Reading an antibody interface on an AraC family regulator, one mutation at a time

The target is an AraC family transcriptional regulator from an FCB group bacterium, and the chain used here may be only one domain of it. Proteins of this family bind DNA and control transcription.

Target sequence: MSSLHELVETFRQDLPSPDPAWPPMVQETVAYLHHHLFDPDFSVATLRDTLRLHDHNVSSVFAACLGSGIRAYVNRRRVEAAQMLLRQTTASITEVALAVGYANVSTFTQAFRRATGLTPTTYRQAQKK

The binder is an antibody Fv, with a heavy chain variable domain (HC) and a light chain variable domain (LC). Residues are numbered sequentially along each chain, not by an antibody numbering scheme.

Starting design: VH: QVQLQESGAELVRPGASVKLSCKASGYTFTDYDMNWVKQRPGQGLEWIGNIDPDDGYTNYNQKFKDKATLTVDKSSNTAYIQLSSPTSEDSAVYYCTRWDKENRYWGQGTTLTVSA VL: DIQLTQSPALMSASPGEKVTMTCSASSSVSLFYWYQQKPRSSPKPWIYLASNLASGVPARFSGSGSGTSYSLTISSMEAEDAATYYCQQLDNSSVTFGGGTKLELK

Every verdict on binding in these notes is a prediction resting on a modelled interface, and the structures are computed too; nothing was measured.

In the starting model, the Fv sat on a patch of helical residues, including target R48, S59, S60, V61, A64, C65 and R71, and on nearby loops around target P23, H54 to N57 and G67 to G69. The HC supplied most of the charge. D52 and D55, in CDR-H2, formed salt bridges with target R48, while D54 in the same loop paired with target R71. In CDR-H1, D33 hydrogen-bonded to target S60, and the side chain of Y32 hydrogen-bonded to the backbone of target G67. The LC covered a less polar area: L31 of CDR-L1 lay against target P23, V61 and C65, and L90 of CDR-L3 lay against target S60 and V61. Beside L90, the backbones of D91 and N92 hydrogen-bonded to target N57. This design was the first template, the design against which each variant was compared.

The first variant carried two CDR-L3 mutations, LC L90T and LC N92L. The pair was strongly disfavored by the calculation, and the template stayed as it was. L90 had rested on target S60 and V61, whereas T90 made only slight contact with target N57 and V61. L92 kept the backbone hydrogen bond to target N57 and even gained contact with target V58 and V61. The likelier weakness is therefore at position 90, where threonine is smaller and more polar than leucine, but the pair does not prove it.

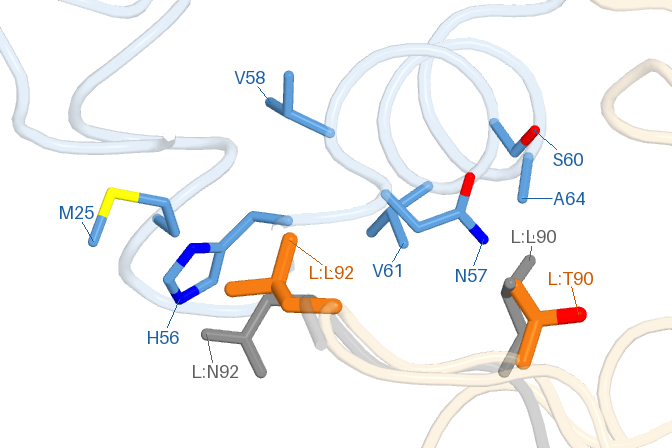
Close-up of LC L90T and LC N92L, with the old side chains in gray, the new ones in orange and target residues M25, H56, N57, V58, S60, V61 and A64 in blue. Only one of the repeated predictions is pictured each time, with dashes for its possible hydrogen bonds; a bond that most other predictions lack is treated as absent in the text.

The second variant changed one residue of CDR-H2, HC D54G. Computed binding went up, and this variant became the template. D54 had formed a salt bridge with target R71, and G54, with no side chain, could not. In the new model, however, HC D52 and D55 each bridged both target R48 and target R71, and the backbone of HC T30 hydrogen-bonded to R71. One plausible reading is that three neighboring acids repelled one another, and that two were enough for the two arginines.

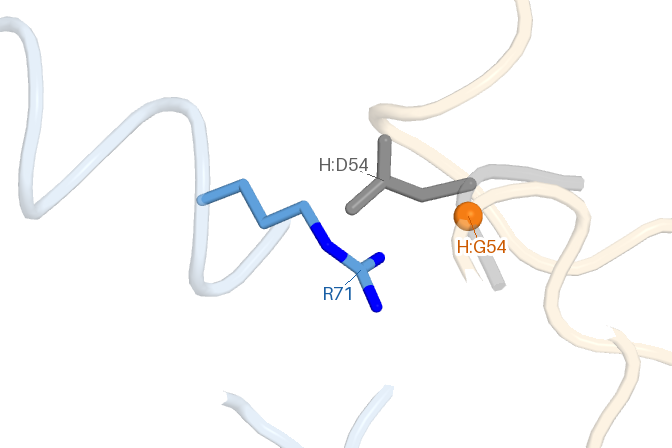
Close-up of HC D54G, with target residue R71.

The third variant combined HC D100N, in CDR-H3, with LC S93Y, in CDR-L3. Computed binding was about level with the template, which was kept. N100 gained a side-chain hydrogen bond to the backbone of target G67, where D100 had made only light contact. Y93 gained a hydrogen bond to target H56 and lay against it. The HC T30 hydrogen bond to target R71 disappeared, which may have offset these gains.

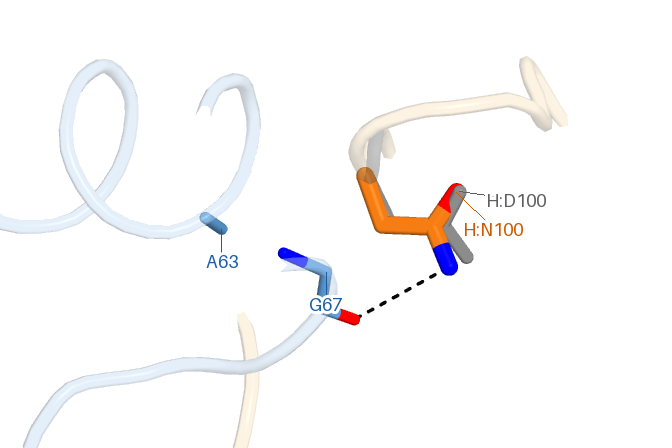
Close-up of HC D100N, with target residues A63 and G67.

The fourth variant paired HC D55T, in CDR-H2, with LC V95F, at the end of CDR-L3. It was computed to be very unfavorable, and the template did not change. D55 had bridged target R48 and R71; T55, which has no charge, made no lasting contact with the target. The salt bridge from HC D52 to target R48 went as well. F95 did reach target N57, S60 and V61, but LC L90 lost its contact with S60 and LC L31 its contact with V61. The loss of negative charge facing two arginines is a reasonable suspect, though the bulky F95 may share the blame.

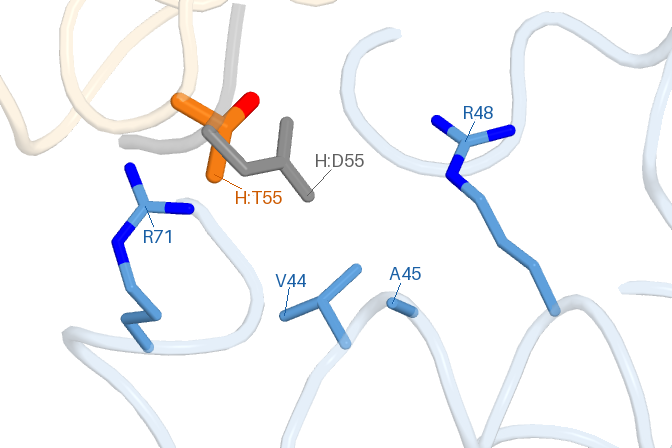
Close-up of HC D55T, with target residues V44, A45, R48 and R71.

The fifth variant returned to CDR-L3 with a single mutation, LC L90S. The calculation disfavored it heavily, so the template was kept. L90 had been in contact with target S60 and V61. The model did not place S90 reliably enough to describe its contacts, so the comparison stops there. Because nothing else was changed, the drop does belong to this position, and the probable reason is that a small, polar serine cannot replace leucine's greasy surface beside V61.

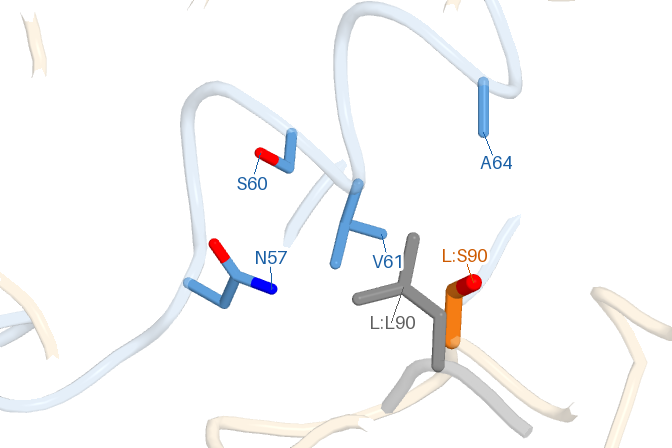
Close-up of LC L90S, with target residues N57, S60, V61 and A64.

The sixth variant carried HC Y32Q, in CDR-H1. It came out about even with the template, which stayed in place. Y32 had rested on target A63 and S68 and hydrogen-bonded to the backbone of target G67; Q32 only grazed that area. Losing visible contacts at no predicted cost suggests that the tyrosine contributed little here. A contact seen in a model is not always one that matters.

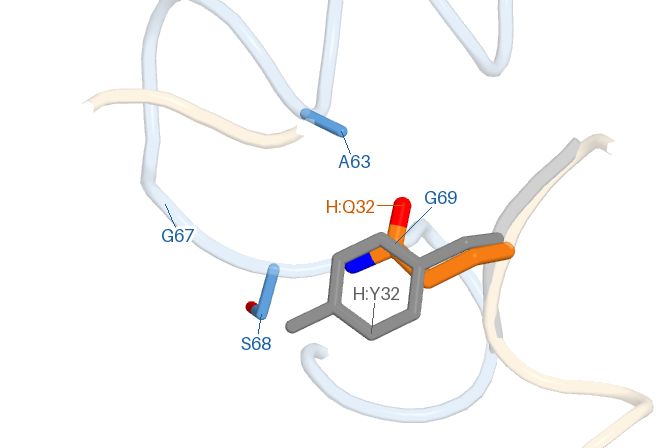
Close-up of HC Y32Q, with target residues A63, G67, S68 and G69.

The seventh variant joined HC Y57H, in CDR-H2, to LC S93R, in CDR-L3. The pair was favored by the calculation and was carried forward as the new template. H57 kept the tyrosine's contact with target R48 and H54 and added a side-chain hydrogen bond to the backbone of H54. S93 had made little contact, while R93 formed a salt bridge with target D55 and lay against target H56. Opposite charges offer a sensible reason for R93 to help, but the two mutations were never separated, so neither can claim the gain.

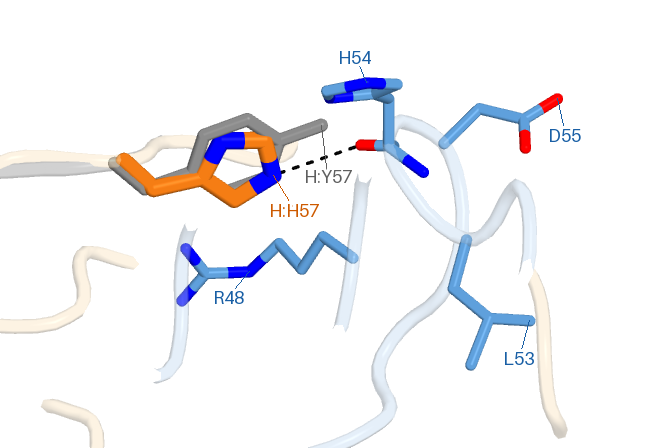
Close-up of HC Y57H, with target residues R48, L53, H54 and D55.

The eighth variant changed CDR-L1 with LC S30K. Computed binding hardly moved, and the template was retained. S30 had only skimmed target P23, and K30 settled against it. Proline offers a lysine no charge to pair with, which may be why the added contact brought no predicted benefit.

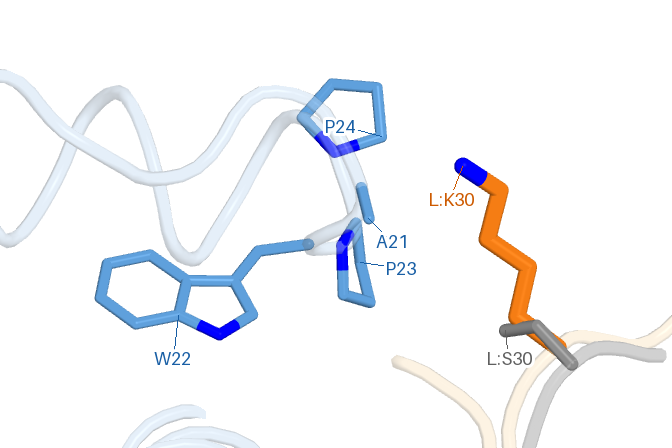
Close-up of LC S30K, with target residues A21, W22, P23 and P24.

The ninth variant carried HC N35Q, at the end of CDR-H1. Computed binding rose, and the variant became the template. N35 had made slight contact with target S60, whereas Q35 formed a hydrogen bond with it. Glutamine keeps asparagine's amide on a longer side chain, which probably explains the new bond. HC N50 also hydrogen-bonded to S60 in this model, and the backbone of HC D31 to that of target G69.

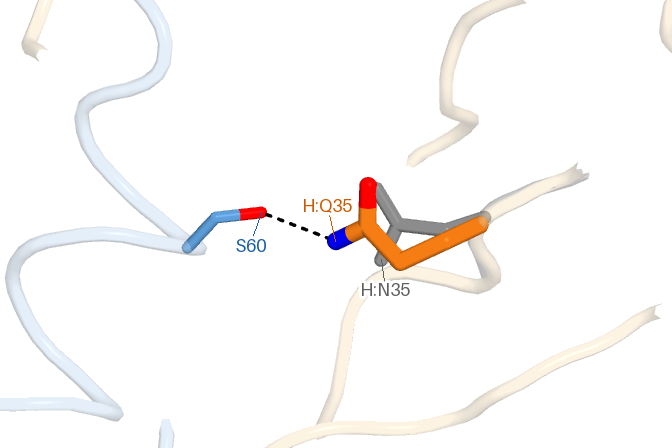
Close-up of HC N35Q, with target residue S60.

The tenth variant put a proline in CDR-H1 with HC D33P. It was disfavored by the calculation, and the template was unchanged. D33 had hydrogen-bonded to both the side chain and the backbone of target S60 while resting on S59. P33 kept only the contact with S59, since its side chain cannot hydrogen-bond. The salt bridges from HC D52 and D55 to target R71 were also missing from this model.

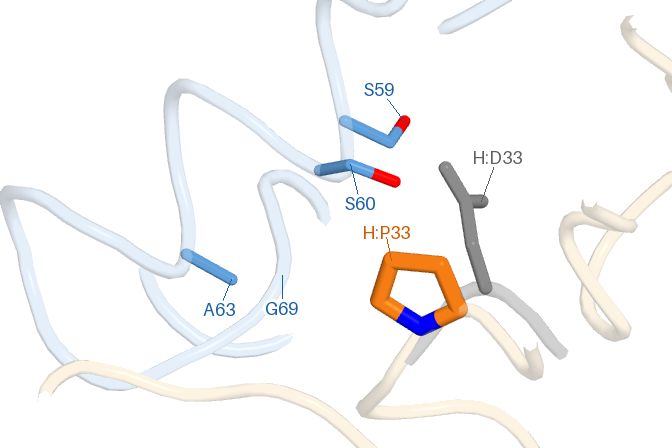
Close-up of HC D33P, with target residues S59, S60, A63 and G69.

The eleventh variant combined LC L49T, in CDR-L2, with LC S94Y, in CDR-L3. The calculation saw no real difference, and the template was kept. L49 had only brushed target A64, and T49 made no stable contact. S94 and Y94 both touched target N57 only lightly. Neither position seems to bear much of the interface.

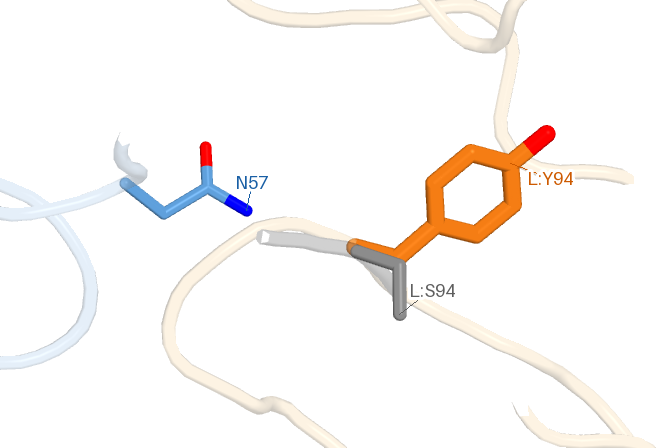
Close-up of LC S94Y, with target residue N57.

The twelfth variant made two cuts in CDR-L3, LC L90A and LC V95G. Computed binding went down sharply, and the template stood. A90 kept only a trace of the leucine's contact with target V61 and none with S60. V95 had little contact to lose, and G95 had none. The result fits the earlier serine variant, since alanine also leaves much less nonpolar surface than leucine, although V95G may have added to the damage.

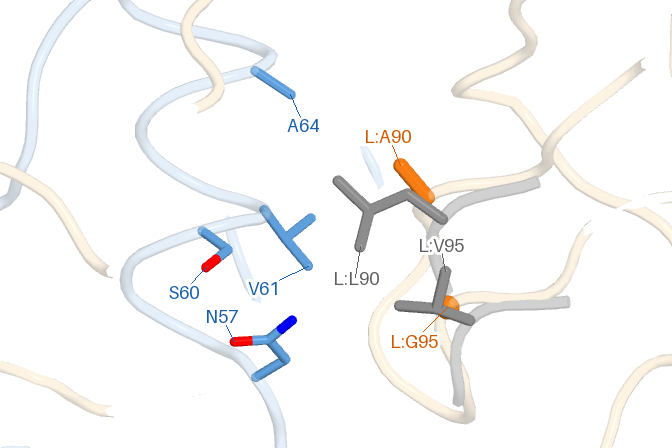
Close-up of LC L90A and LC V95G, with target residues N57, S60, V61 and A64.

The thirteenth variant paired HC D33H, in CDR-H1, with LC R93N, in CDR-L3. It was computed to be far less favorable than the template, which was kept. H33 still rested on target S59 but made neither of the aspartate's hydrogen bonds to S60. R93, which in this template touched target D55, H56 and N57 only lightly, gave way to N93, which hydrogen-bonded to H56. The lost bonds to S60 are the likelier cause, as they were also lost with proline, but the pair leaves room for doubt.

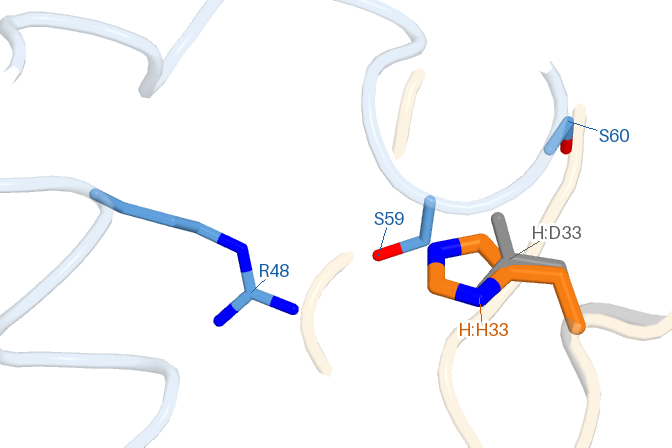
Close-up of HC D33H, with target residues R48, S59 and S60.

The fourteenth variant carried LC R93Y alone. Its computed binding was much the same as the template's, so R93 stayed. Y93 lay against target D55 and H56 and hydrogen-bonded to H56, a fuller set of contacts than the arginine's. The contacts do not explain why this brought no gain.

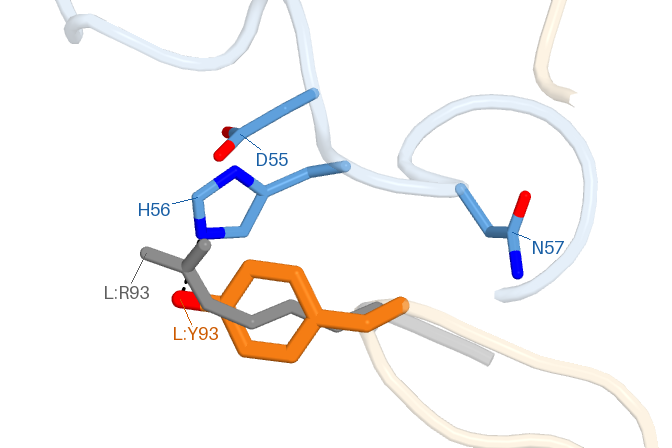
Close-up of LC R93Y, with target residues D55, H56 and N57.

The fifteenth variant joined HC Y32N, in CDR-H1, to HC D52A, in CDR-H2. The two together were unfavorable by calculation, and the template was not replaced. N32 lost the tyrosine's hydrogen bond to the backbone of target G67, and A52 lost the salt bridges to target R48 and R71. HC D55 lost its bridge to R71 too. Since Y32Q had cost nothing earlier, the missing charge at position 52 is the stronger suspect, though not an isolated one.

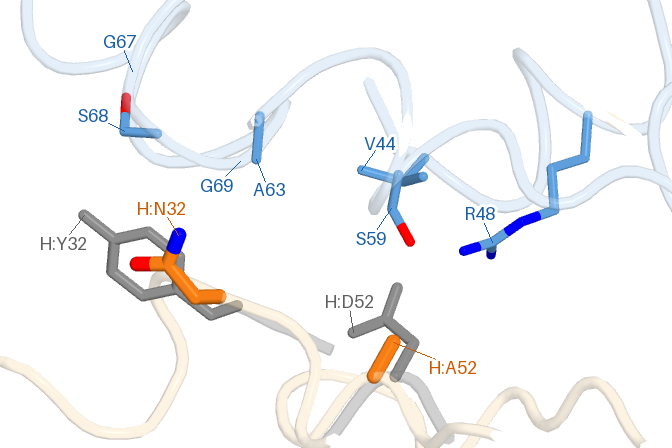
Close-up of HC Y32N and HC D52A, with target residues V44, R48, S59, A63, G67, S68 and G69.

The sixteenth variant combined HC D100N, in CDR-H3, with LC L31A, in CDR-L1. Computed binding went down, and the template remained. N100 again hydrogen-bonded to the backbone of target G67. L31 had covered target V61 and C65, while A31 only touched A64. D100N had been neutral in its earlier pairing, so the lost nonpolar surface at LC 31 is the probable reason.

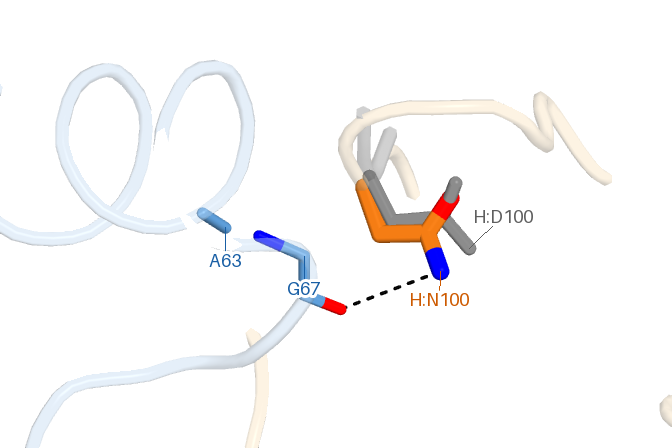
Close-up of HC D100N, with target residues A63 and G67.

The best design overall was therefore the one that emerged from the ninth variant. It carries HC N35Q, HC D54G, HC Y57H and LC S93R, and it was predicted to bind far better than the starting design.

Final design: VH: QVQLQESGAELVRPGASVKLSCKASGYTFTDYDMQWVKQRPGQGLEWIGNIDPGDGHTNYNQKFKDKATLTVDKSSNTAYIQLSSPTSEDSAVYYCTRWDKENRYWGQGTTLTVSA VL: DIQLTQSPALMSASPGEKVTMTCSASSSVSLFYWYQQKPRSSPKPWIYLASNLASGVPARFSGSGSGTSYSLTISSMEAEDAATYYCQQLDNRSVTFGGGTKLELK

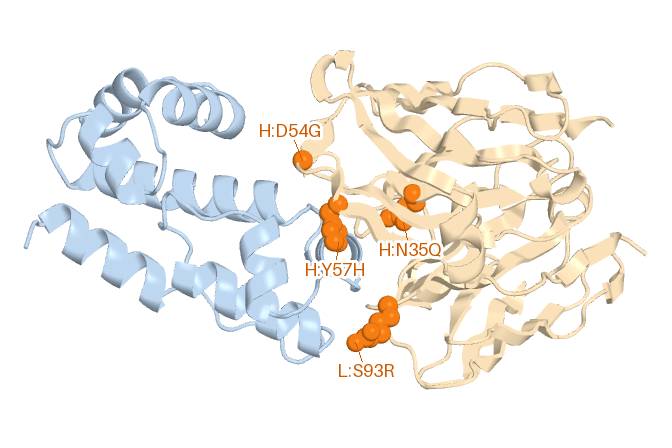
The whole final complex, with the target in pale blue, the binder in pale orange and the side chains that differ from the start as orange spheres.

What does this target want from a binder? The predictions favor a nonpolar side chain as large as leucine at LC 90, against target S60 and V61: serine alone was heavily disfavored, and threonine and alanine fared as badly in pairs. Leucine at LC 31 appears to do a similar job, with less certainty. Facing target R48 and R71, the predictions favor acids at HC 52 and 55, although each was removed only alongside another mutation, and no third acid at 54, where glycine did better. Around target S60, they favor aspartate at HC 33 and glutamine at HC 35, both able to hydrogen-bond. HC 32 tolerated glutamine, and LC 93 accepted arginine or tyrosine about equally. Histidine at HC 57 came with a gain it shares with LC S93R. The main things to avoid are shrinking LC L90, stripping the acids that face the arginines, and giving up the hydrogen bonds to S60.